# Side-chain swaps in a nanobody directed at a DUF7673 protein

The target was a DUF7673 domain-containing protein from Pseudomonadales.

Target sequence: MKTQTLTREEFIAQFIAKQEQERANCADMRKDPQACATVLWKLACGDTSGGRAASALLLSLWNNHFAANMRDVMGNLDIKHTEAVLGLLEHMGGGCWLERYLTQDQIVRVIDQWGEFHEVRRVRA

Starting nanobody, numbered sequentially rather than by an antibody scheme: DVQLVESGGGSVQAGGSLRLSCAASGRYFYYLPVAWFRQAPGKEREFVVAINNIDGSPSYADSVKGRFTISVDNAKDTVYLQMNSLKPEDTAVYYCAASFLSAIPSEPDYYWGLGTQVTVSS

The two are predicted to dock like this:
């Protein structure tokens, strides 16, 4: 059997097709902001670079003391979790924030593990 | 998770001053919006002042503007209410509250203290 190396163009086409299939596989989750929040929360509970990225996004959607660098977030998440970010963000704003989809205990869990790493504001009286 | 303890209430003559303290315990108090409410006998609880924990901007009820000042000491996890030019109408139990949600005037998930009595004699 001959081992074939892909041309640059063939590699790019296969890469794009794989990404499109992975996004299609997320369609049901992508429409469901509760599922998106839960998927991101589960990742945030892990001690990984993806967990750090997911936690920054989640905390920034709960409270103004936290910020997320979106290039860092999207760069440290696989397609399932970037689709979860997009599905969640469609429902943020206009008085609707993270606590609509996660419980206080879930948000506190993320603060406990990651809060210090994502704080960017301090209030002074 | 968050416990609030008010102190500094007491009796004072009209025109006097009092400073209320709200001491908080809990790692998340720093992030939460904080408010003071009061309740006079036979009346409903009424909003006094809220402070946004992000930028420190206070919002006062019209009845207390210019007389009351809210402040925060983050090193002590304590919120203060300086009450000047007190009137008999200010007589009430004063409550400190913090919200896990950002809706200060509404209270679905507020943490409440037990209150401290303020009595203003004419």
């Amino acid at each position: 059997m001959k081992t074939q190396t892909l041309t640059r163009e063939e590699f790019i086409a296969q890469f794009i097709a794989k990404q499109e299939q992975e996004r299609a596989n997320c369609a049901d989750m992508r429409k469901d902001p509760q599922a998106c929040a839960t998927v991101l929360w589960k990742l945030a509970c892990g001690d990984t670079s993806g967990g750090r990225a997911a936690s920054a996004l989640l905390l920034s959607l709960w409270n103004n003391h936290f910020a997320a660098n979106m290039r860092d977030v999207m760069g440290n998440l696989d397609i399932k979790h970037t689709e979860a970010v997009l599905g969640l963000l469609e429902h943020m704003g206009g008085g609707c924030w993270l606590e609509r989809y996660l419980t206080q205990d879930q948000i506190v869990r993320v603060i406990d593990q990651w809060g210090e790493f994502h704080e960017v504001r301090r209030v002074r009286a | 998770d968050v416990q609030l303890v008010e102190s500094g209430g007491g009796s004072v003559q009209a025109g006097g001053s009092l400073r209320l303290s709200c001491a908080a315990s809990g790692r998340y108090f720093y992030y939460l919006p904080v408010a003071w409410f009061r309740q006079a006998p036979g009346k409903e609880r009424e909003f006094v002042v809220a402070i946004n924990n992000i930028d420190g901007s206070p919002s006062y009820a019209d009845s207390v503007k210019g007389r009351f000042t809210i402040s925060v000491d983050n090193a002590k996890d304590t919120v203060y209410l300086q009450m000047n030019s007190l009137k008999p109408e200010d007589t009430a139990v004063y409550y400190c509250a913090a919200s896990f949600l950002s809706a200060i005037p509404s209270e679905p998930d507020y943490y409440w203290g037990l209150g401290t009595q303020v009595t203003v004699s004419s």

All structures and binding effects were predicted rather than measured, and experiments might show otherwise.

## Trial 1. D55E, L101W and I104T

In the binder's CDR3, Leu101 rested against target Glu99, while Ile104 had no stable partner. Asp55 in CDR2 only grazed target Val123. Should the three swaps be adopted, the prediction ran, the target would be held more tightly, and this variant became the parent for further swaps.

Trp101 spread across target Trp62, Leu98, Glu99, Leu102, Thr103, Gln104 and Ile107, whereas the other new residues made no lasting contact. Binder Tyr28 also moved its hydrogen bond from target Asp112 to Gln104. The broad indole plausibly covered a partly hydrophobic surface better than leucine, although W101's contribution was not isolated.

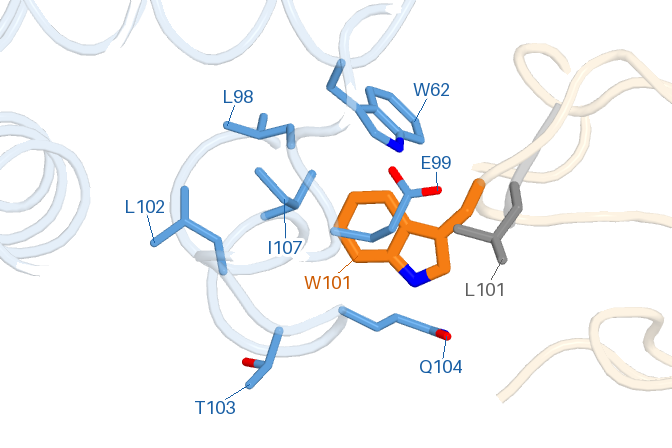
L101W, with the old side chain gray, the new one orange and target residues, including Trp62, Glu99 and Ile107, blue. These views use one predicted model apiece and draw its polar contacts as dashes; only those that persist from model to model count as bonds in the text.

## Trial 2. Y31T and W101E

Tyr31 in CDR1 lay against target Trp62, His65 and Phe66 and hydrogen-bonded to Glu119. Binder Trp101 covered the patch around target Trp62 and Ile107. With both swaps, the binder appeared in the model to bind far less tightly, and the parent was kept.

No reliable complex emerged. Replacing two aromatic rings with smaller polar groups probably removed much of the buried surface.

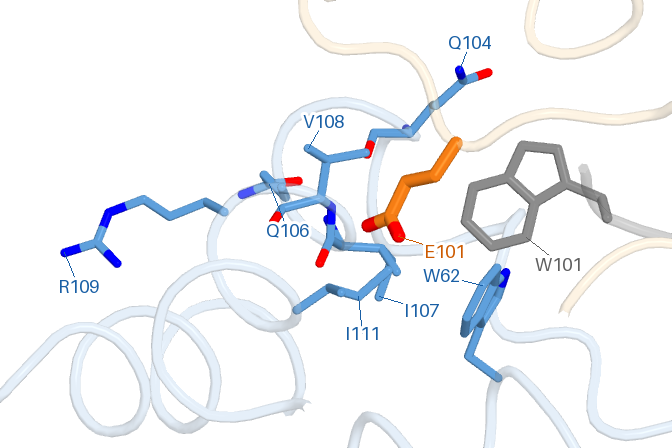
W101E laid onto the parent's pose, near target Trp62, Gln104 and Ile107.

## Trial 3. Y30K, N53G and P108D

Tyr30 in CDR1 leaned on target His65, which Asn53 in CDR2 just reached. Pro108 in CDR3 had no consistent contact. Predicted binding improved over the parent, and all three swaps were carried forward.

Lys30 formed a salt bridge with target Glu119, while binder Gly53 remained marginal and Asp108 unengaged. Binder Tyr31 gained contact with target Ile111, and binder Ile54 lost its packing against target Asn64. The new charge pair is a plausible cause, but cannot be separated from the other changes.

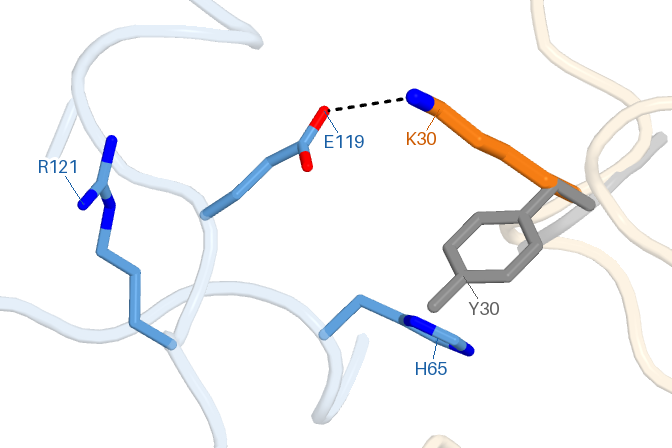
Y30K beside target His65, Glu119 and Arg121.

## Trial 4. Y28L and W101F

Tyr28 in CDR1 sat on Val108 in a target helix, and binder Trp101 spanned target Trp62, Leu98, Glu99, Thr103 and Ile107. Were these swaps adopted, the target would be expected to be held far more weakly. Neither was retained.

Leu28 touched target Ile111 instead, and Phe101 kept only target Glu99. The smaller ring apparently could not span the tryptophan's patch, though losing the tyrosine may have mattered as much.

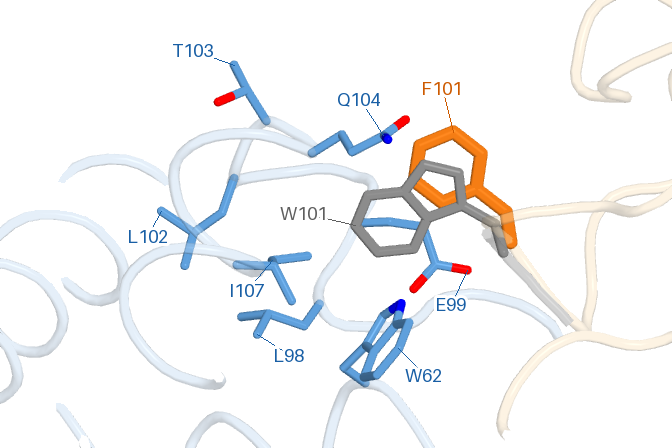
W101F among target Trp62, Leu98, Glu99 and Ile107.

## Trial 5. Y28R and W101F

Binder Tyr28, on target Val108, now became arginine, while phenylalanine again replaced the tryptophan beside target Trp62 and Ile107. With this pair, the binder was predicted to bind much less tightly, so the parent stood.

The variant could not be placed with confidence. A charged, flexible side chain would seem a poor partner for valine, and the smaller ring at position 101 may have compounded the loss.

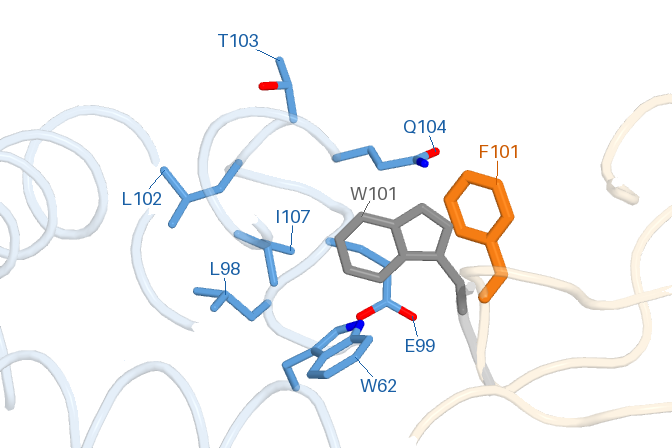
W101F with target Trp62, Glu99, Gln104 and Ile107.

## Trial 6. Y31E

Binder Tyr31 contacted target Trp62, His65, Phe66 and Ile111, and hydrogen-bonded to Glu119 and, through its own backbone, to Asn63. Computed binding deteriorated sharply versus the parent, and the swap was discarded.

Although no dependable binding geometry was found, this single swap showed that the position mattered in its own right. Glutamate presumably gave up the aromatic packing while bringing a negative charge close to target Glu119.

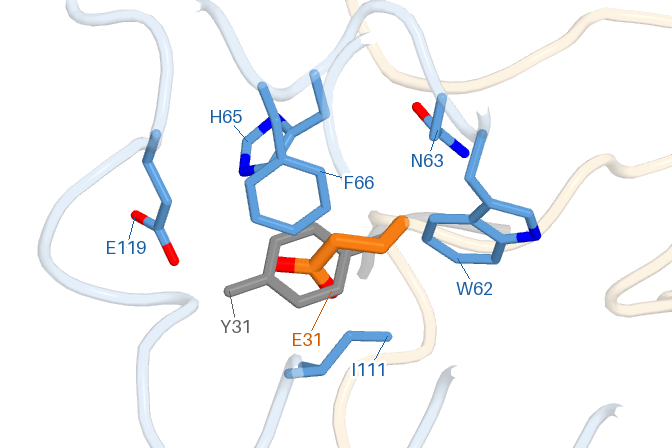
Y31E surrounded by target Trp62, His65, Phe66 and Glu119.

## Trial 7. Y28F, K30R and L32F

In CDR1, Tyr28 touched target Val108, Lys30 paired with target Glu119, and Leu32 lay against target Trp62. Should all three be replaced in this way, the target would be held far more weakly according to the model. The parent was unchanged.

The complex was too uncertain for contacts to explain the result. Each swap preserved broad chemical character, but a missing hydroxyl, a larger cation or added bulk could have disturbed a closely fitted loop.

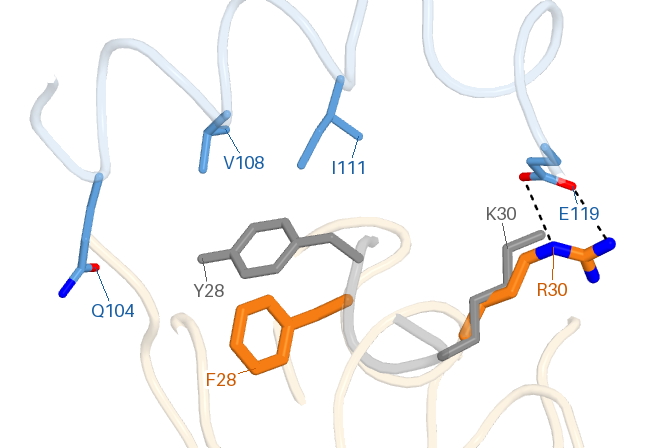
K30R and Y28F with target Gln104, Val108, Ile111 and Glu119.

## Trial 8. Y28K, Y31V and I54T

Binder Tyr28 covered target Val108, and Tyr31 occupied the site between target Trp62, Phe66 and Glu119. Ile54 in CDR2 met target His65 and Arg122. With these swaps, the modelled binder appeared to bind far less tightly and was set aside.

Its position on the target was unresolved. Valine offers neither a ring nor a hydroxyl, so the result agreed with a need for Tyr31, without clearing the other swaps.

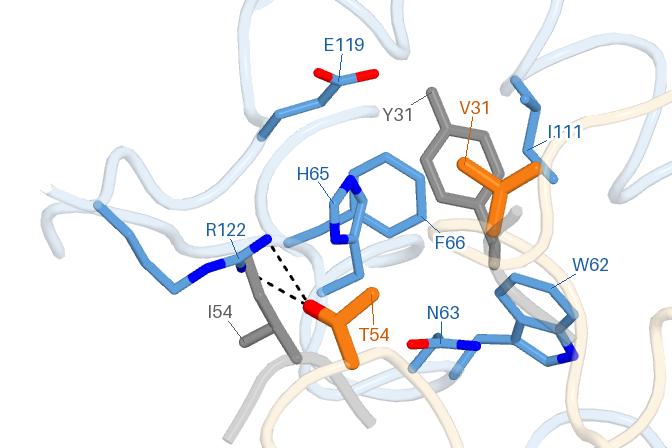
Y31V and I54T near target Trp62, His65, Glu119 and Arg122.

## Trial 9. R27Y, K30M and G53H

In CDR1, Arg27 and Lys30 formed salt bridges with target Asp112 and Glu119, respectively. Binder Gly53 skimmed target Asn64 and His65. Predicted binding deteriorated relative to the parent, which was retained.

Tyr27 lay against target Gln104 and Val108 and hydrogen-bonded to Asp105, while binder Tyr28 left target Val108 to bond with Asp112. Met30 and His53 scarcely reached target His65. The new contacts apparently did not make up for the disrupted pairing with the two acidic residues.

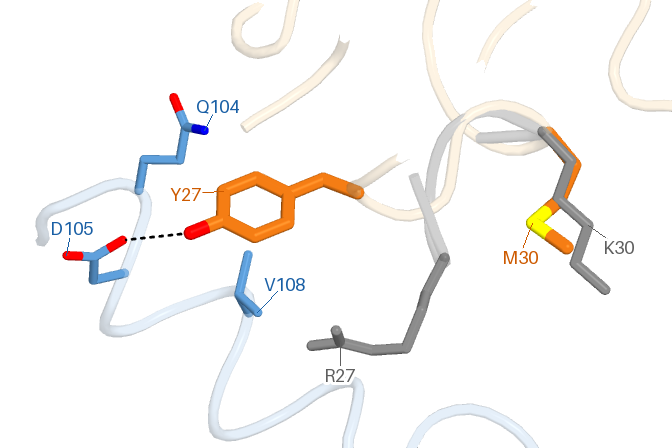
R27Y and K30M, with the parent laid onto the new pose, beside target Gln104, Asp105 and Val108.

## Trial 10. Y28T, G53A and F100I

Phe100 in CDR3 nestled against target Trp62, Gln104, Ile107 and Val108, with a backbone hydrogen bond to Trp62. Binder Tyr28 shared target Val108, and binder Gly53 was peripheral. Were the swaps adopted, the predicted hold on the target would be much weaker, so they were dropped.

No trustworthy arrangement was obtained. Threonine and isoleucine, both branched near the backbone, probably covered the target helix less well than flat rings, but no single swap could be blamed.

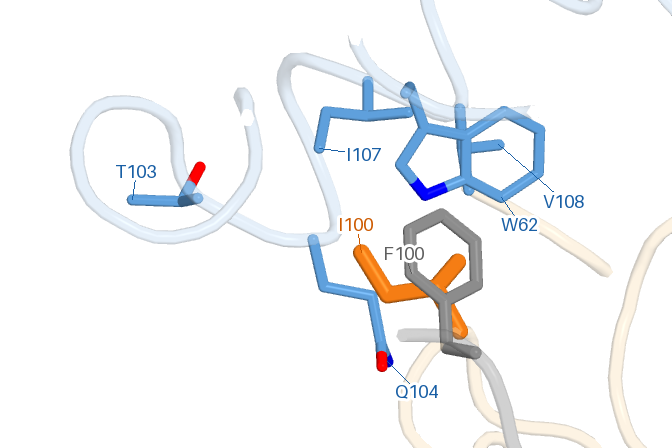
F100I against target Trp62, Gln104, Ile107 and Val108.

## Trial 11. Y28S and L32V

Binder Tyr28 and Leu32 made nonpolar contacts with target Val108 and Trp62, respectively. With both shortened, the binder was expected to bind far less tightly, and the parent remained in place.

The model did not settle on a convincing complex. The shorter side chains may simply have failed to reach their hydrophobic partners.

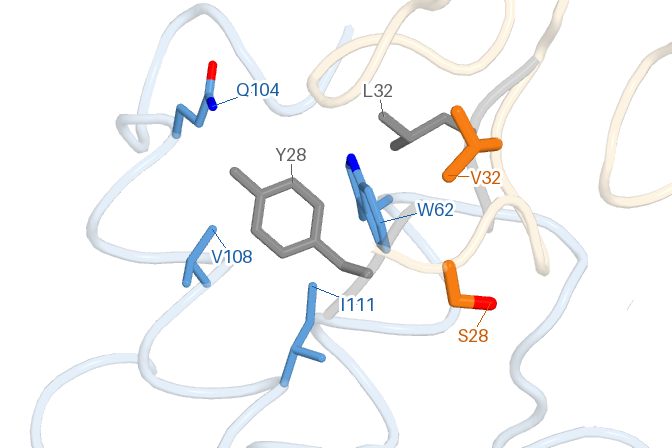
Y28S and L32V laid onto the parent's pose, with target Trp62, Gln104, Val108 and Ile111.

## Trial 12. A103N

Ala103 in CDR3 rested on Trp97 in a target loop. On its replacement by asparagine, computed binding improved, and the variant became the parent.

Asn103 preserved the contact with target Trp97. Elsewhere, binder Ile54 gained a backbone hydrogen bond to target Asn64, and binder Tyr31 lost touch with target Ile111. The amide may have suited this partly polar edge or subtly reseated the binder, but the local contacts gave no clear explanation.

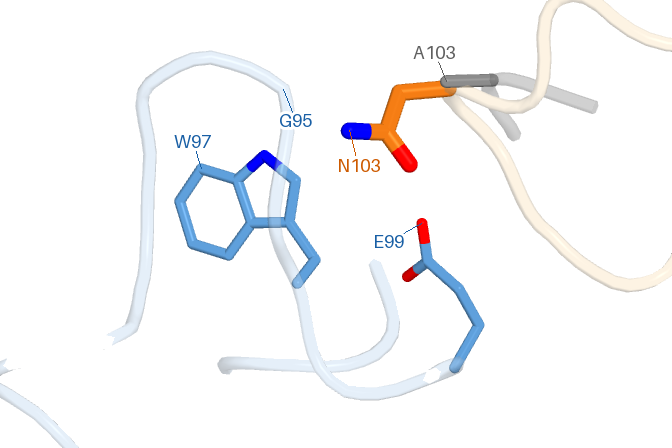
A103N next to target Gly95, Trp97 and Glu99.

## Trial 13. R27H and P58T

Binder Arg27 was salt-bridged to target Asp112, whereas Pro58 in CDR2 made no sustained contact. Should both swaps be adopted, the model indicated, the target would be held more tightly. Both were carried forward.

His27 packed against target Asp112 and hydrogen-bonded to it. Thr58 found no partner, but nearby binder Glu55 gained a hydrogen bond to target Asn64. A compact hydrogen-bonding group thus seemed sufficient at position 27, although the gain could equally have come from an adjustment of CDR2.

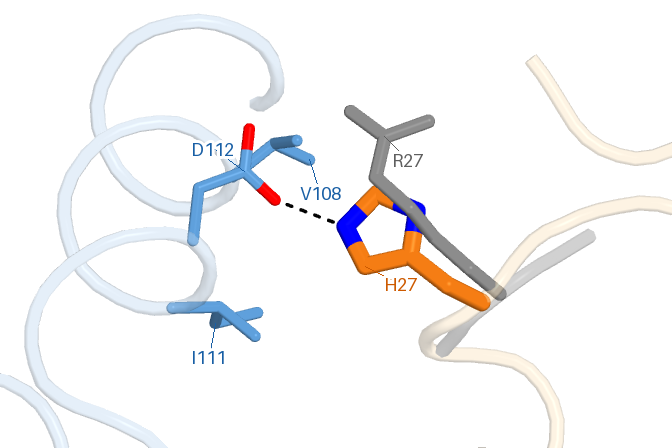
R27H alongside target Val108, Ile111 and Asp112.

## Trial 14. S106P and D109F

Neither Ser106 nor Asp109, both in CDR3, engaged the target consistently. With these swaps, the binder appeared to bind more tightly in the prediction, and it became the parent.

The new residues also lacked stable partners, and binder Trp101 lost contact with target Leu98, so the contacts did not explain the gain. Proline may have stiffened the loop in a useful shape, but this is conjecture.

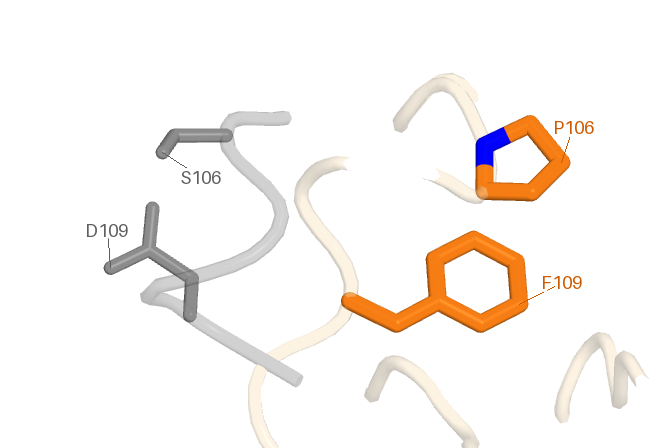
S106P and D109F, with the parent laid onto the new pose and no target residue close enough to draw.

## Trial 15. Y31Q

Binder Tyr31 still lay against target Trp62, His65 and Phe66, with hydrogen bonds to Asn63 and Glu119. Modelled binding deteriorated greatly versus the parent, and the swap was rejected.

The variant had no well-defined placement. Glutamine can donate hydrogen bonds and carries no charge, so repulsion alone was unlikely to explain the earlier glutamate result. The site seemed to require the shape and reach of tyrosine.

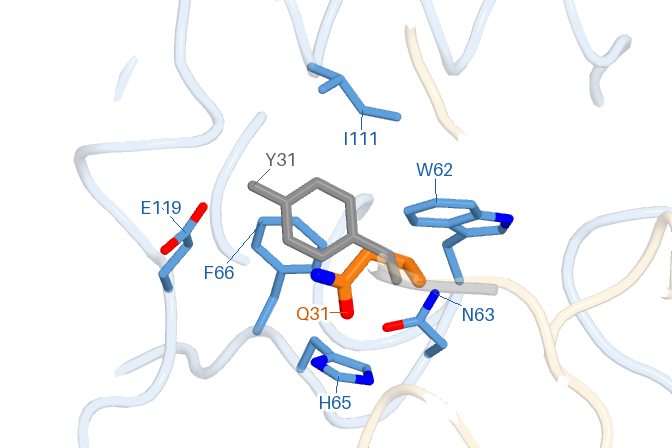
Y31Q laid onto the parent's pose, among target Trp62, His65, Phe66 and Glu119.

## Trial 16. Y31A and E55Q

Binder Tyr31 filled the site beside target His65, Phe66 and Glu119, and binder Glu55 hydrogen-bonded to target Asn64. If adopted, these swaps were predicted to leave the target far more weakly held. The parent was kept.

Ala31 retained the backbone bond to target Asn63 and contact with His65, while Gln55 only brushed target Arg122. Binder Tyr28 abandoned target Gln104 and Val108 for His65, Phe66 and Glu119, and binder Ile54 lost its bond to target Asn64. The vacated site apparently drew in the neighbouring tyrosine at the expense of its helix contacts.

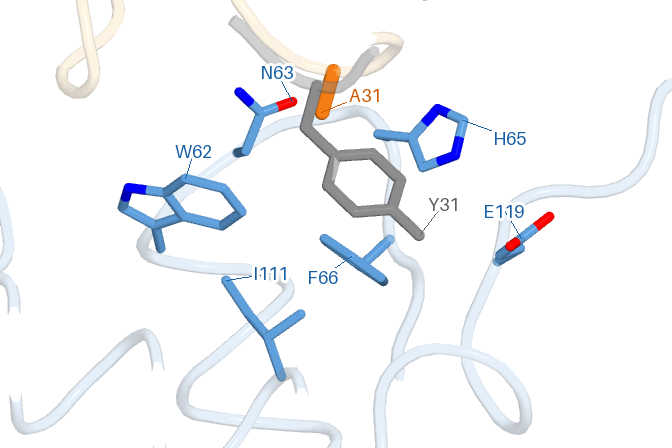
Y31A with target Trp62, Asn63, His65, Phe66 and Glu119.

## Trial 17. Y28R and K30N

In this parent, Tyr28 hydrogen-bonded to target Gln104 and lay across Val108 and Ile111, while binder Lys30 paired with target Glu119. With the two swaps, the binder was computed to bind much less tightly, and neither was kept.

Arg28 took over the salt bridge to target Glu119, leaving Asn30 in glancing contact with target His65 and Arg122. Hydrogen bonds from binder Ile54 and Asn103 to target Asn64 and Glu99, respectively, disappeared. Relocating the charge pair seemingly could not compensate for uncovering the helix.

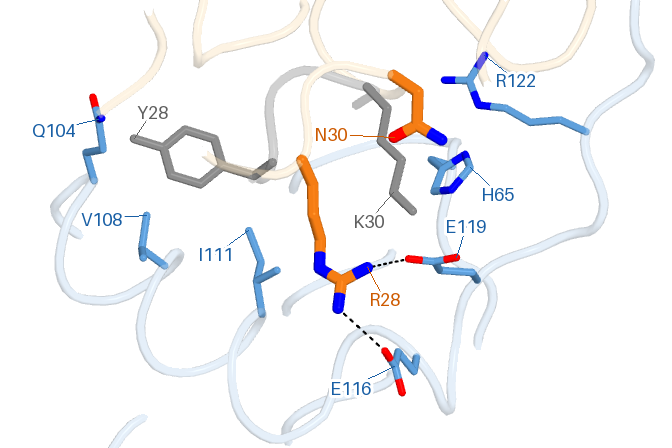
Y28R and K30N near target His65, Gln104, Val108 and Glu119.

## Trial 18. Y28L

Binder Tyr28, which bridged target Gln104, Val108 and Ile111, was replaced alone. Predicted binding fell far below that of the parent, which was retained.

Leu28 reached only target Ile111. Binder Asn103 lost its hydrogen bond to target Glu99, although binder Ile54 gained contact with target Arg122. Y28L was therefore damaging even without W101F, suggesting that hydrophobicity alone could not replace a ring tipped with a hydroxyl.

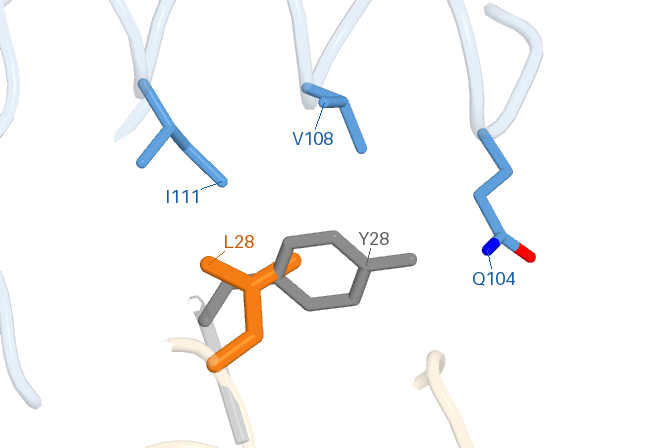
Y28L facing target Gln104, Val108 and Ile111.

## Final design and preferences of the target

The best design arose in trial 14 and carried R27H, Y30K, N53G, D55E, P58T, L101W, A103N, I104T, S106P, P108D and D109F. Its interface was modelled with confidence, and its predicted binding was far better than that of the starting nanobody.

Final sequence: DVQLVESGGGSVQAGGSLRLSCAASGHYFKYLPVAWFRQAPGKEREFVVAINGIEGSTSYADSVKGRFTISVDNAKDTVYLQMNSLKPEDTAVYYCAASFWSNTPPEDFYYWGLGTQVTVSS

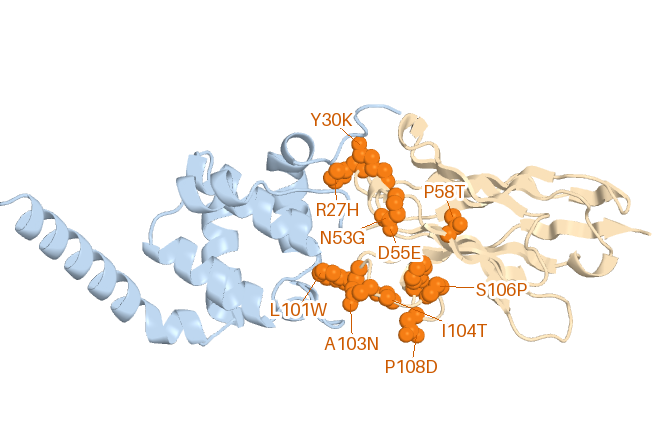
The final complex, with the target pale blue, the binder pale orange and side chains that differ from the start as orange spheres.

The predictions favored an aromatic core of binder residues 28, 31, 100 and 101. Tyr31 fitted against target Trp62, His65 and Phe66 while bonding to Glu119, and Tyr28 covered target Val108 and Ile111 while bonding to Gln104. Single swaps supported both tyrosines. Binder Phe100 and Trp101 shared target Trp62 and Ile107, with binder Leu32 also on that tryptophan, although these three were changed only in combinations.

Around this core, the favored designs offered polar partners: Lys30 for target Glu119, His27 for target Asp112, Glu55 and the Ile54 backbone for target Asn64, and Asn103 for target Trp97 and Glu99. Binder Tyr111, never varied, bonded to target Gln104. Loop positions outside the contact surface accepted varied chemistry.

The predictions argued against replacing either core tyrosine with aliphatic, small polar or charged residues, and against combinations that shrank the CDR3 rings or removed the lysine facing target Glu119.